Target, a bacterial nicotinamide-nucleotide amidase (the sequence may be one domain of it): MEPISHDTPDELARALGEQLLARRWMMGTAESCTGGRIAAAMTSLSGSSAYFAGGIVSYSNEVKRRVLGVLAESLVQYGAVSRDVVEQMAQGAIEALGVDCAVATSGIAGPTGGTPDKPVGTVWIAAALKDQTHSACFHFQGDRHQIMSQATCEALRLLLSLFANLCVEDA
Starting binder, a minibinder of 84 residues: MEHKYAKRKAFQLELNFEYRGVEYEISGNSVRTALSAEEAEKNFRQVVIDYMMIKFGEPYEPLKELINSYPVKIEEVEKLRLVR

Computed backbone of the complex, before any changes:
């Protein structure tokens, strides 16, 4: 008997889809550095329209502002790769897509674009539902695609972790 | 286009810890003004424990002991919330 792994994007997406279906919830995404990979993972499963509403690839700051409602002040003060911005992206996706929960990513996949304070591999990830937002800062290793793949998995994992503690009344 | 926002009271929480040689920085908040700091911290620690269980497949009790051994930084803040 082989154990089931949740290490791949597809396996994490399947686990998340099961949680969403059980609660009759819809989710969405706000992606920057992952480029749409989270949405692709969620939609790779047949029937995903029952729990996945859509995604916004907010690659420019202007899209973050206009579509997701990210504050210009936050972008100036903290930069796009920051706790405040990624949390606003997740909350903005909930509002823009009319969903129950969302996940957002903003980071530096490289090989260029790093700074001393935010080196290549720095990725902020947020997961939000209702009035709760949780976020984490990761420092991934590897090339651009490896960083993007790891960020995709961690985004799905972070959102999935919020369901483990939900009671039926909170859902 | 700028969305409409209202200021709301929240608890901003941050936990920094190390596990298996990797440093983690996890944050959380709630924009419900009725939550006590104690309730916010308890809920936040549980989210972190659940994240670790999902990621590593470890049992609950050792992870609970680990996460509870680190201080959570708690701050009451004003957070902007989109208003419909």
């Amino acid at each position: 008997m082989e154990p089931i792994s949740h290490d791949t994007p597809d396996e994490l997406a399947r686990a998340l889809g099961e949680q969403l279906l059980a609660r009759r919830w819809m989710m969405g995404t706000a992606e920057s550095c992952t480029g749409g990979r989270i949405a692709a993972a969620m939609t790779s499963l047949s029937g995903s329209s029952a729990y996945f509403a859509g995604g916004i690839v907010s690659y420019s700051n202007e899209v973050k502002r206009r579509v997701l409602g990210v504050l210009a002040e936050s972008l100036v003060q903290y930069g796009a790769v920051s706790r405040d911005v990624v949390e606003q992206m997740a909350q903005g996706a909930i509002e823009a897509l009319g969903v129950d929960c969302a996940v957002a990513t903003s980071g530096i996949a490289g090989p260029t674009g790093g700074t001393p304070d935010k080196p290549v591999g720095t990725v902020w990830i947020a997961a939000a539902l209702k009035d709760q937002t949780h976020s984490a800062c990761f420092h991934f290793q590897g090339d651009r695609h490896q960083i993007m793949s790891q960020a995709t998995c961690e985004a799905l994992r972070l959102l999935l972790s919020l369901f483990a503690n939900l009671c039926v009344e909170d859902a | 286009m700028e969305h409409k926002y209202a200021k709301r009271k929240a608890f901003q929480l941050e936990l920094n810890f190390e596990y298996r040689g990797v440093e983690y920085e996890i944050s959380g908040n709630s924009v419900r003004t009725a939550l006590s700091a104690e309730e916010a911290e308890k809920n936040f620690r549980q989210v972190v424990i659940d994240y670790m269980m999902i990621k590593f497949g470890e049992p609950y009790e050792p992870l609970k002991e680990l996460i509870n051994s680190y201080p959570v930084k708690i701050e009451e803040v004003e957070k902007l919330r989109l208003v419909r």

All structures and binding outcomes here are computed predictions, not measurements.

The site on the target combines a strand, Gln132 to Phe138, with helical surface on either side. One side carries charged residues, among them Arg83, Asp84, Glu87 and Glu95; the other runs from Glu154 through Arg157 to Leu162. In the starting model, the binder's second strand lies along the target strand, pairing backbone to backbone through Glu25, Ser27, Asn29 and Val31. The binder's first helix covers the Glu154 to Leu162 side with Phe44, Val47, Tyr51, Ile54 and Lys55. Binder Arg32 and Arg84 form salt bridges with target Asp131 and Glu95. This design is the first parent.

The first round makes the mutation Ile26Thr, in the binder's second strand. Ile26 only grazes target Ser135 and Ala136. The variant is a far poorer predicted binder, and the parent stays. The model no longer settles on a reliable placement, so there are no new contacts to read. Thr is smaller and more polar than Ile, which may suit the spot beside Ala136 less well.

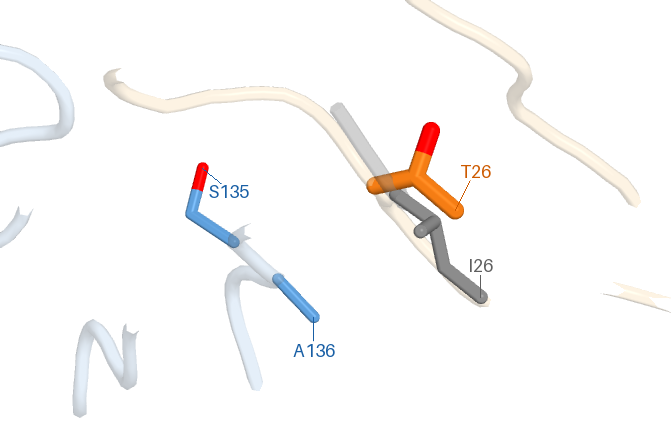
Close-up of Ile26Thr near target Ser135 and Ala136, with the old side chain gray, the new one orange and the target's residues blue. In every panel, a dashed line is a polar contact in that particular model; the discussion ignores those that don't recur across predictions.

Next comes Gln46Tyr, in the binder's first helix. Gln46 rests against target Asn165. The modelled interface deteriorates badly, and the parent is kept. Again no dependable binding arrangement emerges. Tyr is bulkier than Gln and may not fit here, though one lost contact hardly explains so large a drop.

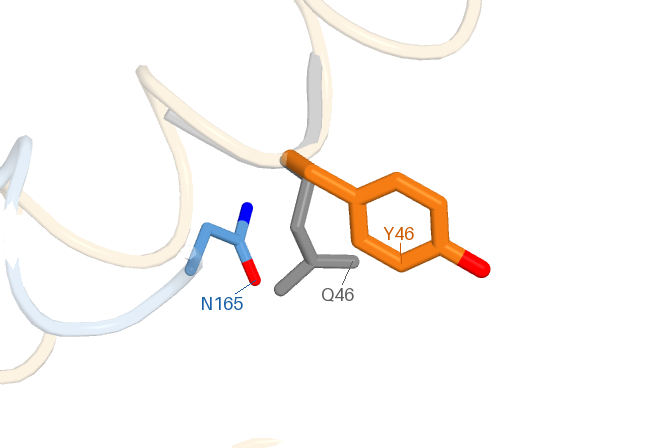
Close-up of Gln46Tyr beside target Asn165.

The mutation in this round is Tyr51Trp, further along the same helix. Tyr51 packs against target Phe138, Arg157 and Leu158 and hydrogen-bonds to Glu154. With Trp, the design is predicted to bind far worse; the parent is unchanged. The predicted complex loses its definition. Trp keeps an aromatic ring but lacks the Tyr hydroxyl, so the polar link to Glu154 is probably missed.

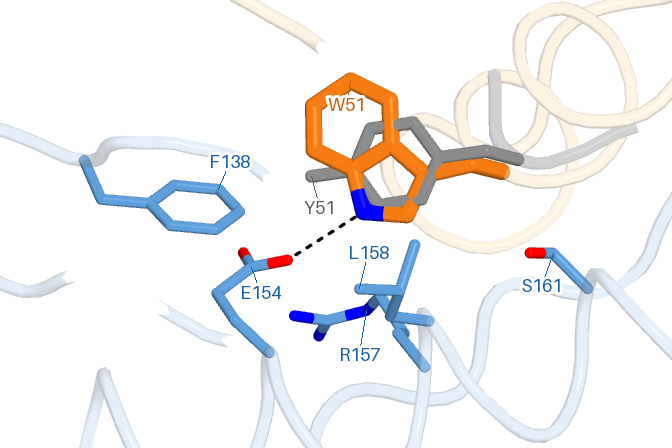
Close-up of Tyr51Trp among target Phe138, Glu154, Arg157, Leu158 and Ser161.

Ser30His is tried next, in the second strand. Ser30 makes only marginal contact with target Asp131. The variant ranks far worse and is dropped. No trustworthy pose is found. His is much larger than Ser and may crowd the strand, but the contacts themselves do not account for the size of the loss.

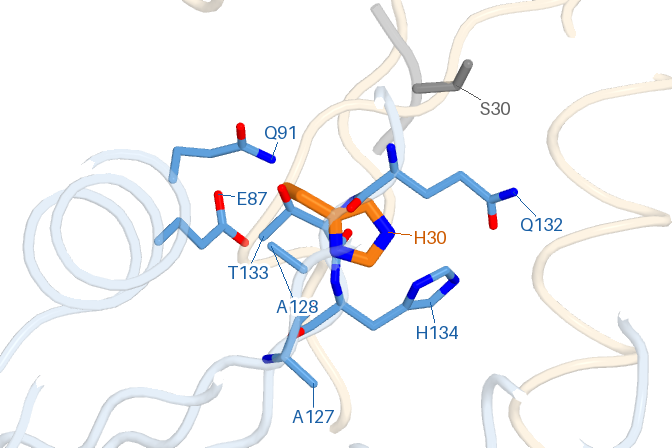
Close-up of Ser30His, with target Glu87, Gln91, Gln132, Thr133 and His134 among the residues drawn.

This round returns to helix position 46 with Gln46Asn; the parent's Gln46 still rests against target Asn165. The result is a far poorer predicted binder, so Gln46 stays. The model cannot place the complex with confidence. Asn has the same amide group on a shorter side chain, so the chemistry alone does not seem to be enough; length may matter too.

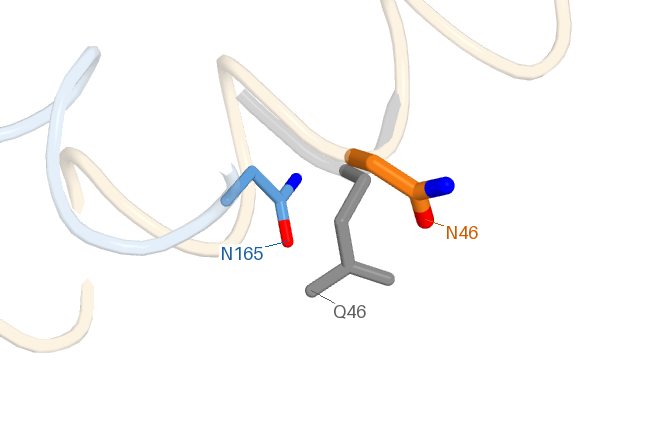
Close-up of Gln46Asn beside target Asn165.

Asp50Glu changes a first-helix residue that packs against target Ala164. The modelled interface deteriorates, though less drastically than in the earlier rounds, and the parent holds. Glu50 still meets Ala164 and also reaches Ser161. The charge is the same and the contact is wider, so the contacts do not explain the loss.

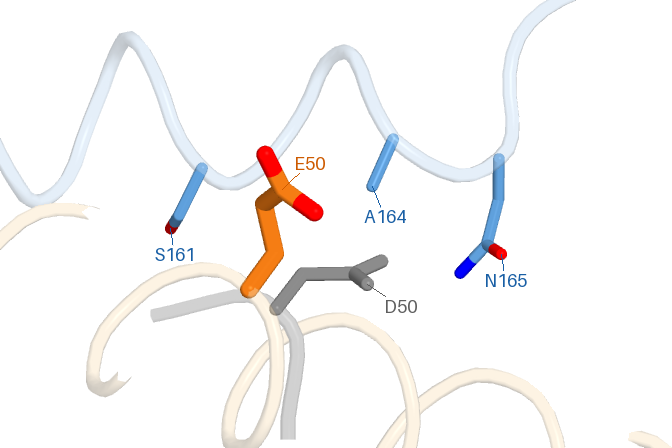
Close-up of Asp50Glu near target Ser161, Ala164 and Asn165.

In the second strand, Gly28Phe replaces a residue that barely meets target Thr133 and His134. This variant ranks better and becomes the new parent. The whole pose shifts. Phe28 packs against target Ala136 and Leu158, while binder Asn29 now packs on Arg83 and bonds to Ser135 through both backbone and side chain. Binder Glu25 loses its backbone pairing with Cys137 and its packing on Cys137 and Trp124. The likely benefit is nonpolar contact that Gly, with no side chain, cannot offer.

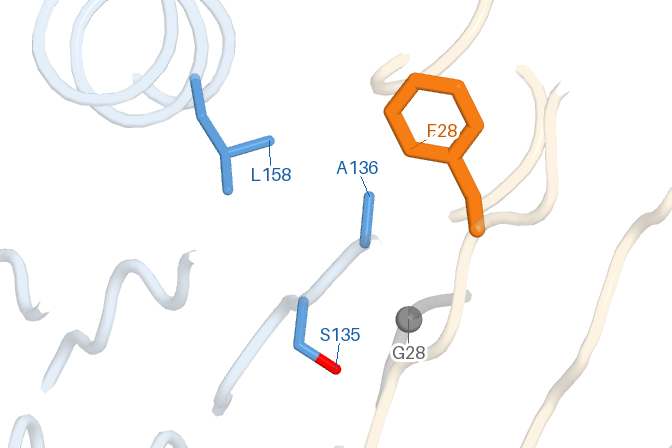
Close-up of Gly28Phe near target Ser135, Ala136 and Leu158, with the old binder laid onto the new pose.

Tyr51Arg is made on this new parent, where Tyr51 packs against target Phe138 and Arg157 and hydrogen-bonds to Glu154. The variant is predicted to bind far worse, and Tyr51 remains. No convincing pose survives. Arg could be drawn to Glu154, but it gives up the aromatic ring and brings a second positive charge near Arg157, a probable source of repulsion.

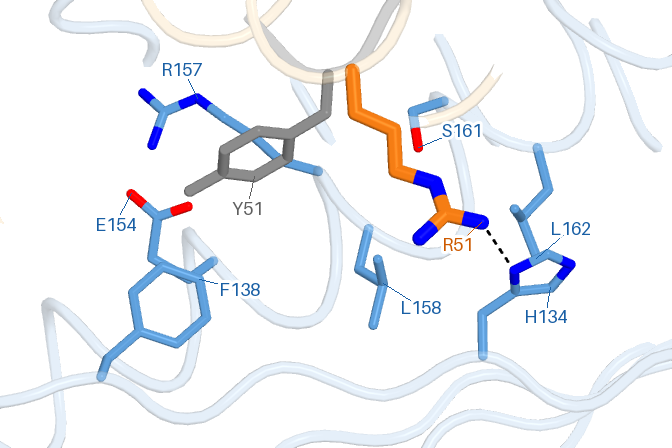
Close-up of Tyr51Arg among target Phe138, Glu154, Arg157 and Leu158.

Two mutations arrive together: Asn29Tyr in the second strand and Ala34Val in the loop after it. Asn29 packs on target Arg83 and bonds to Ser135 through backbone and side chain; Ala34 has no lasting contact. The pair is a better predicted binder and is carried forward as the parent. Tyr29 keeps the backbone pairing and packs on Arg83, Trp124 and Ser135, and Val34 packs on Asp131. Binder His3 now packs on Arg66 and hydrogen-bonds to the backbone of Arg65 and Arg66. Larger side chains at both positions plausibly add contact, but the round cannot say which one matters.

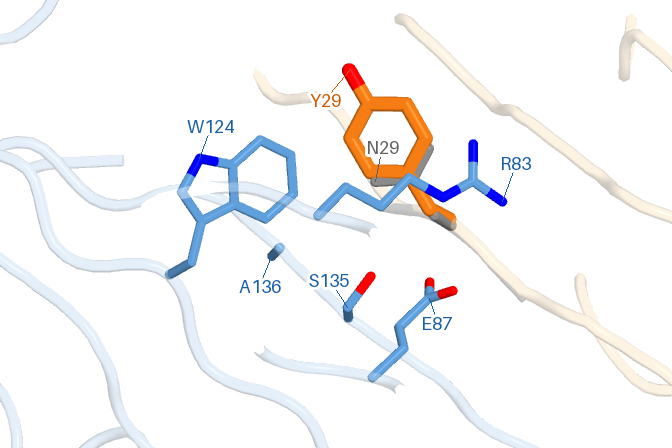
Close-up of Asn29Tyr near target Arg83, Glu87, Trp124, Ser135 and Ala136.

Another pair follows: Thr33Tyr in the loop and Gln46Ser in the first helix. Thr33 bonds to the backbone of target Asp131 through both its own backbone and its side chain; Gln46 packs on Asn165. Together they rank worse, and the parent is retained. Tyr33 keeps the backbone pairing and packs on Asp131, but its side-chain bond is gone, and Ser46 touches nothing steadily. The pose shifts: binder Arg8 reaches Asp131 and Arg32 reaches His134, while His3 loses its contacts with Arg65 and Arg66. Lost polar and packing contacts may contribute, with the blame unassigned between the two.

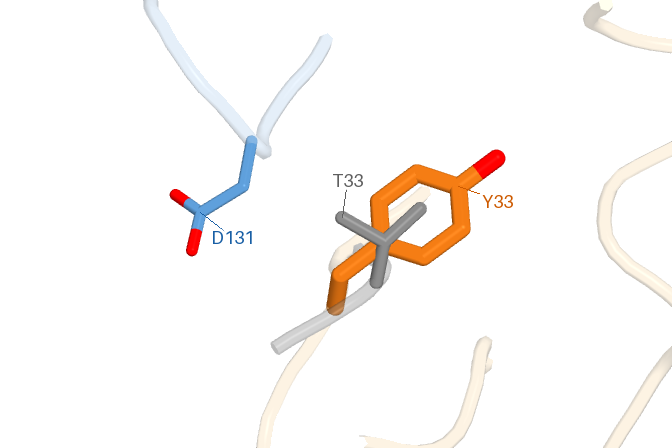
Close-up of Thr33Tyr beside target Asp131.

Asn16Lys, in the first strand, is paired with Tyr29Leu, in the second. Asn16 has no steady target contact; Tyr29 packs on target Arg83, Trp124 and Ser135 and pairs with Ser135 through the backbone. The modelled interface neither improves nor deteriorates appreciably, so the parent stays. Lys16 remains without contact. The pose shifts, and Leu29 pairs with Thr133 instead. Binder Glu25 and Ser27 recover pairing with Cys137 and Ser135, which may offset the lost Tyr packing.

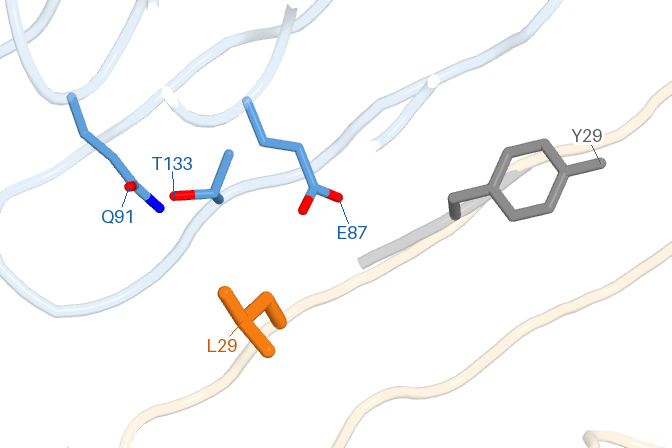
Close-up of Tyr29Leu near target Glu87, Gln91 and Thr133, with the old binder laid onto the new pose.

Tyr24Leu is the next mutation, near the start of the second strand, where Tyr24 has no lasting target contact. The variant ranks about level with the parent, which is kept. Leu24 also makes no steady contact. Small changes appear elsewhere: binder Asp50 meets Ser161, while Tyr51 loses Leu158. A residue away from the interface probably has little direct say in binding.

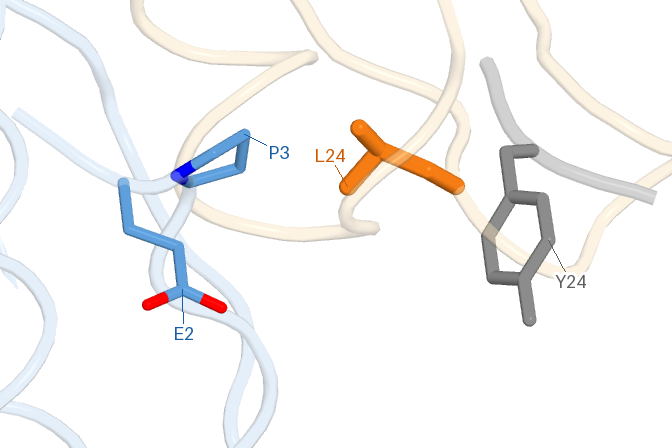
Close-up of Tyr24Leu, with target Glu2 and Pro3 drawn.

Ile26Phe revisits the second strand; in the current parent, Ile26 has no steady target contact. The design is predicted to bind better and becomes the parent. Phe26 packs on target Ala136 as the pose shifts. Binder Arg8 and Glu14 form salt bridges with Asp131 and Arg83, and Gln12 hydrogen-bonds to Glu87. In exchange, Phe28 leaves Ala136, Tyr29 leaves Arg83 and His3 loses its bond to Arg65. A large nonpolar ring beside Ala136 probably helps, along with the added charge pairs.

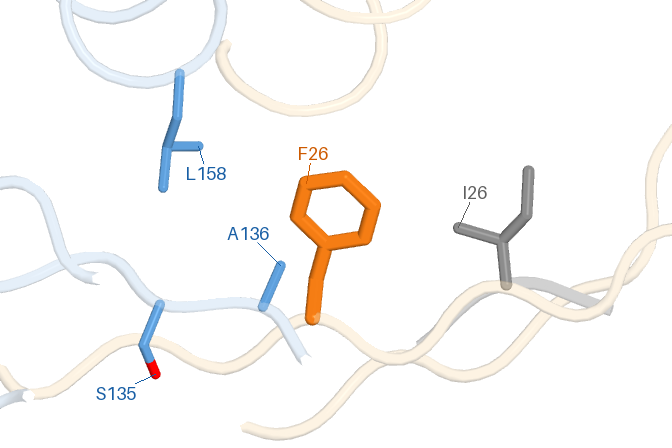
Close-up of Ile26Phe near target Ser135, Ala136 and Leu158, with the old binder laid onto the new pose.

Arg20Glu changes a loop residue that only brushes target Met1. The outcome is a predicted binder on a par with the parent, which stands. Glu20 has no steady contact, and binder Leu82 no longer packs on Gly69. Reversing the charge seems to matter little where so little is touched.

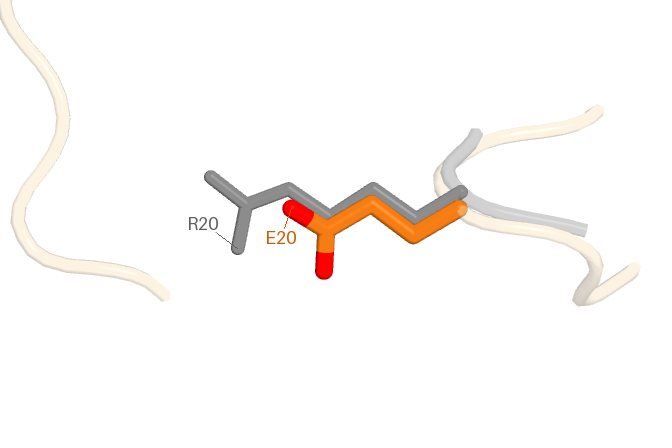
Close-up of Arg20Glu, with no target residue close enough to be drawn.

Helix position 50 comes up again as Asp50Tyr, with Asp50 packing on target Ala164. Predicted binding is essentially unchanged, and the parent is kept. Tyr50 spreads over Met1, Ser161 and Ala164, and binder Ile54 pairs through its backbone with target His6. The larger ring gains contact, but the contacts do not show why this brings no advantage.

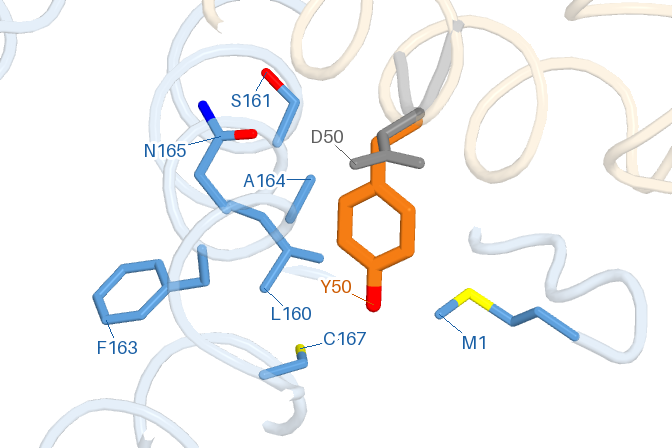
Close-up of Asp50Tyr, with target Met1, Ser161, Ala164 and Asn165 among the residues drawn.

Met1Tyr alters the binder's first residue, which lightly touches target Arg66 and Val67. The variant ranks about equal to the parent and is not adopted. Tyr1 makes no steady contact, so swapping one marginal residue for another probably changes little.

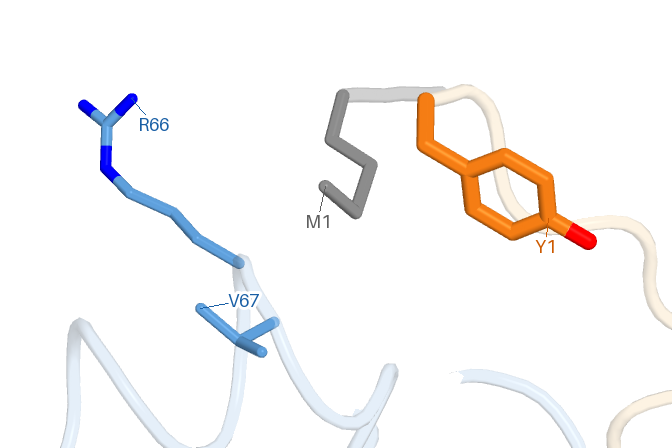
Close-up of Met1Tyr near target Arg66 and Val67.

The best design is therefore the parent that carries Ile26Phe, Gly28Phe, Asn29Tyr and Ala34Val. It ranks far better than the starting binder, and its predicted interface is confident.

Final binder: MEHKYAKRKAFQLELNFEYRGVEYEFSFYSVRTVLSAEEAEKNFRQVVIDYMMIKFGEPYEPLKELINSYPVKIEEVEKLRLVR

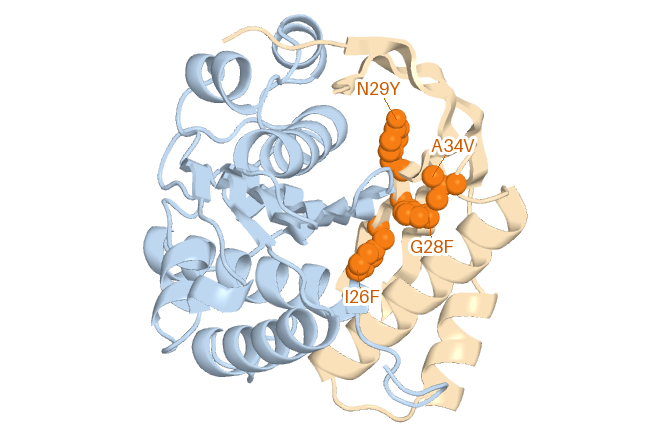
The whole final complex, with the target pale blue, the binder pale orange and the side chains that differ from the start shown as orange spheres.

For this target, the predictions favor a binder strand paired along Asp131 to Cys137, with large nonpolar side chains at binder positions 26 and 28. Phe does well at both, while Thr at 26 fares badly. Position 29 is less settled: Tyr arrives in a winning pair, yet Leu, tested alongside Asn16Lys, holds level. Val34 shares that winning pair, so its own value is unproven.

On the helix, Tyr51 is the clearest residue to keep, since it offers both a ring for Phe138 and Arg157 and a hydrogen bond to Glu154; neither Trp nor Arg replaces it. Gln46 is also best left alone: Tyr and Asn both fail, and Ser appears only in a losing pair. At 50, extra reach earns nothing, as Glu ranks worse and Tyr merely level, though on different parents. Ser30 is better kept small than changed to His, and Thr33 is worth keeping, with the doubt that its only test also changed Gln46.

Around the edges, the final model matches charges: binder Arg8 with Asp131, Glu14 with Arg83, Lys55 with Glu154, Lys79 and Arg81 with Asp84, and Arg84 with Glu95. These pairs are sensible to preserve, although no round mutates them directly. Positions 1, 20 and 24 tolerate the changes tried and offer little leverage. The main things to avoid are a polar Thr at 26, added positive charge beside Arg157, and the assumption that more contact always means better predicted binding.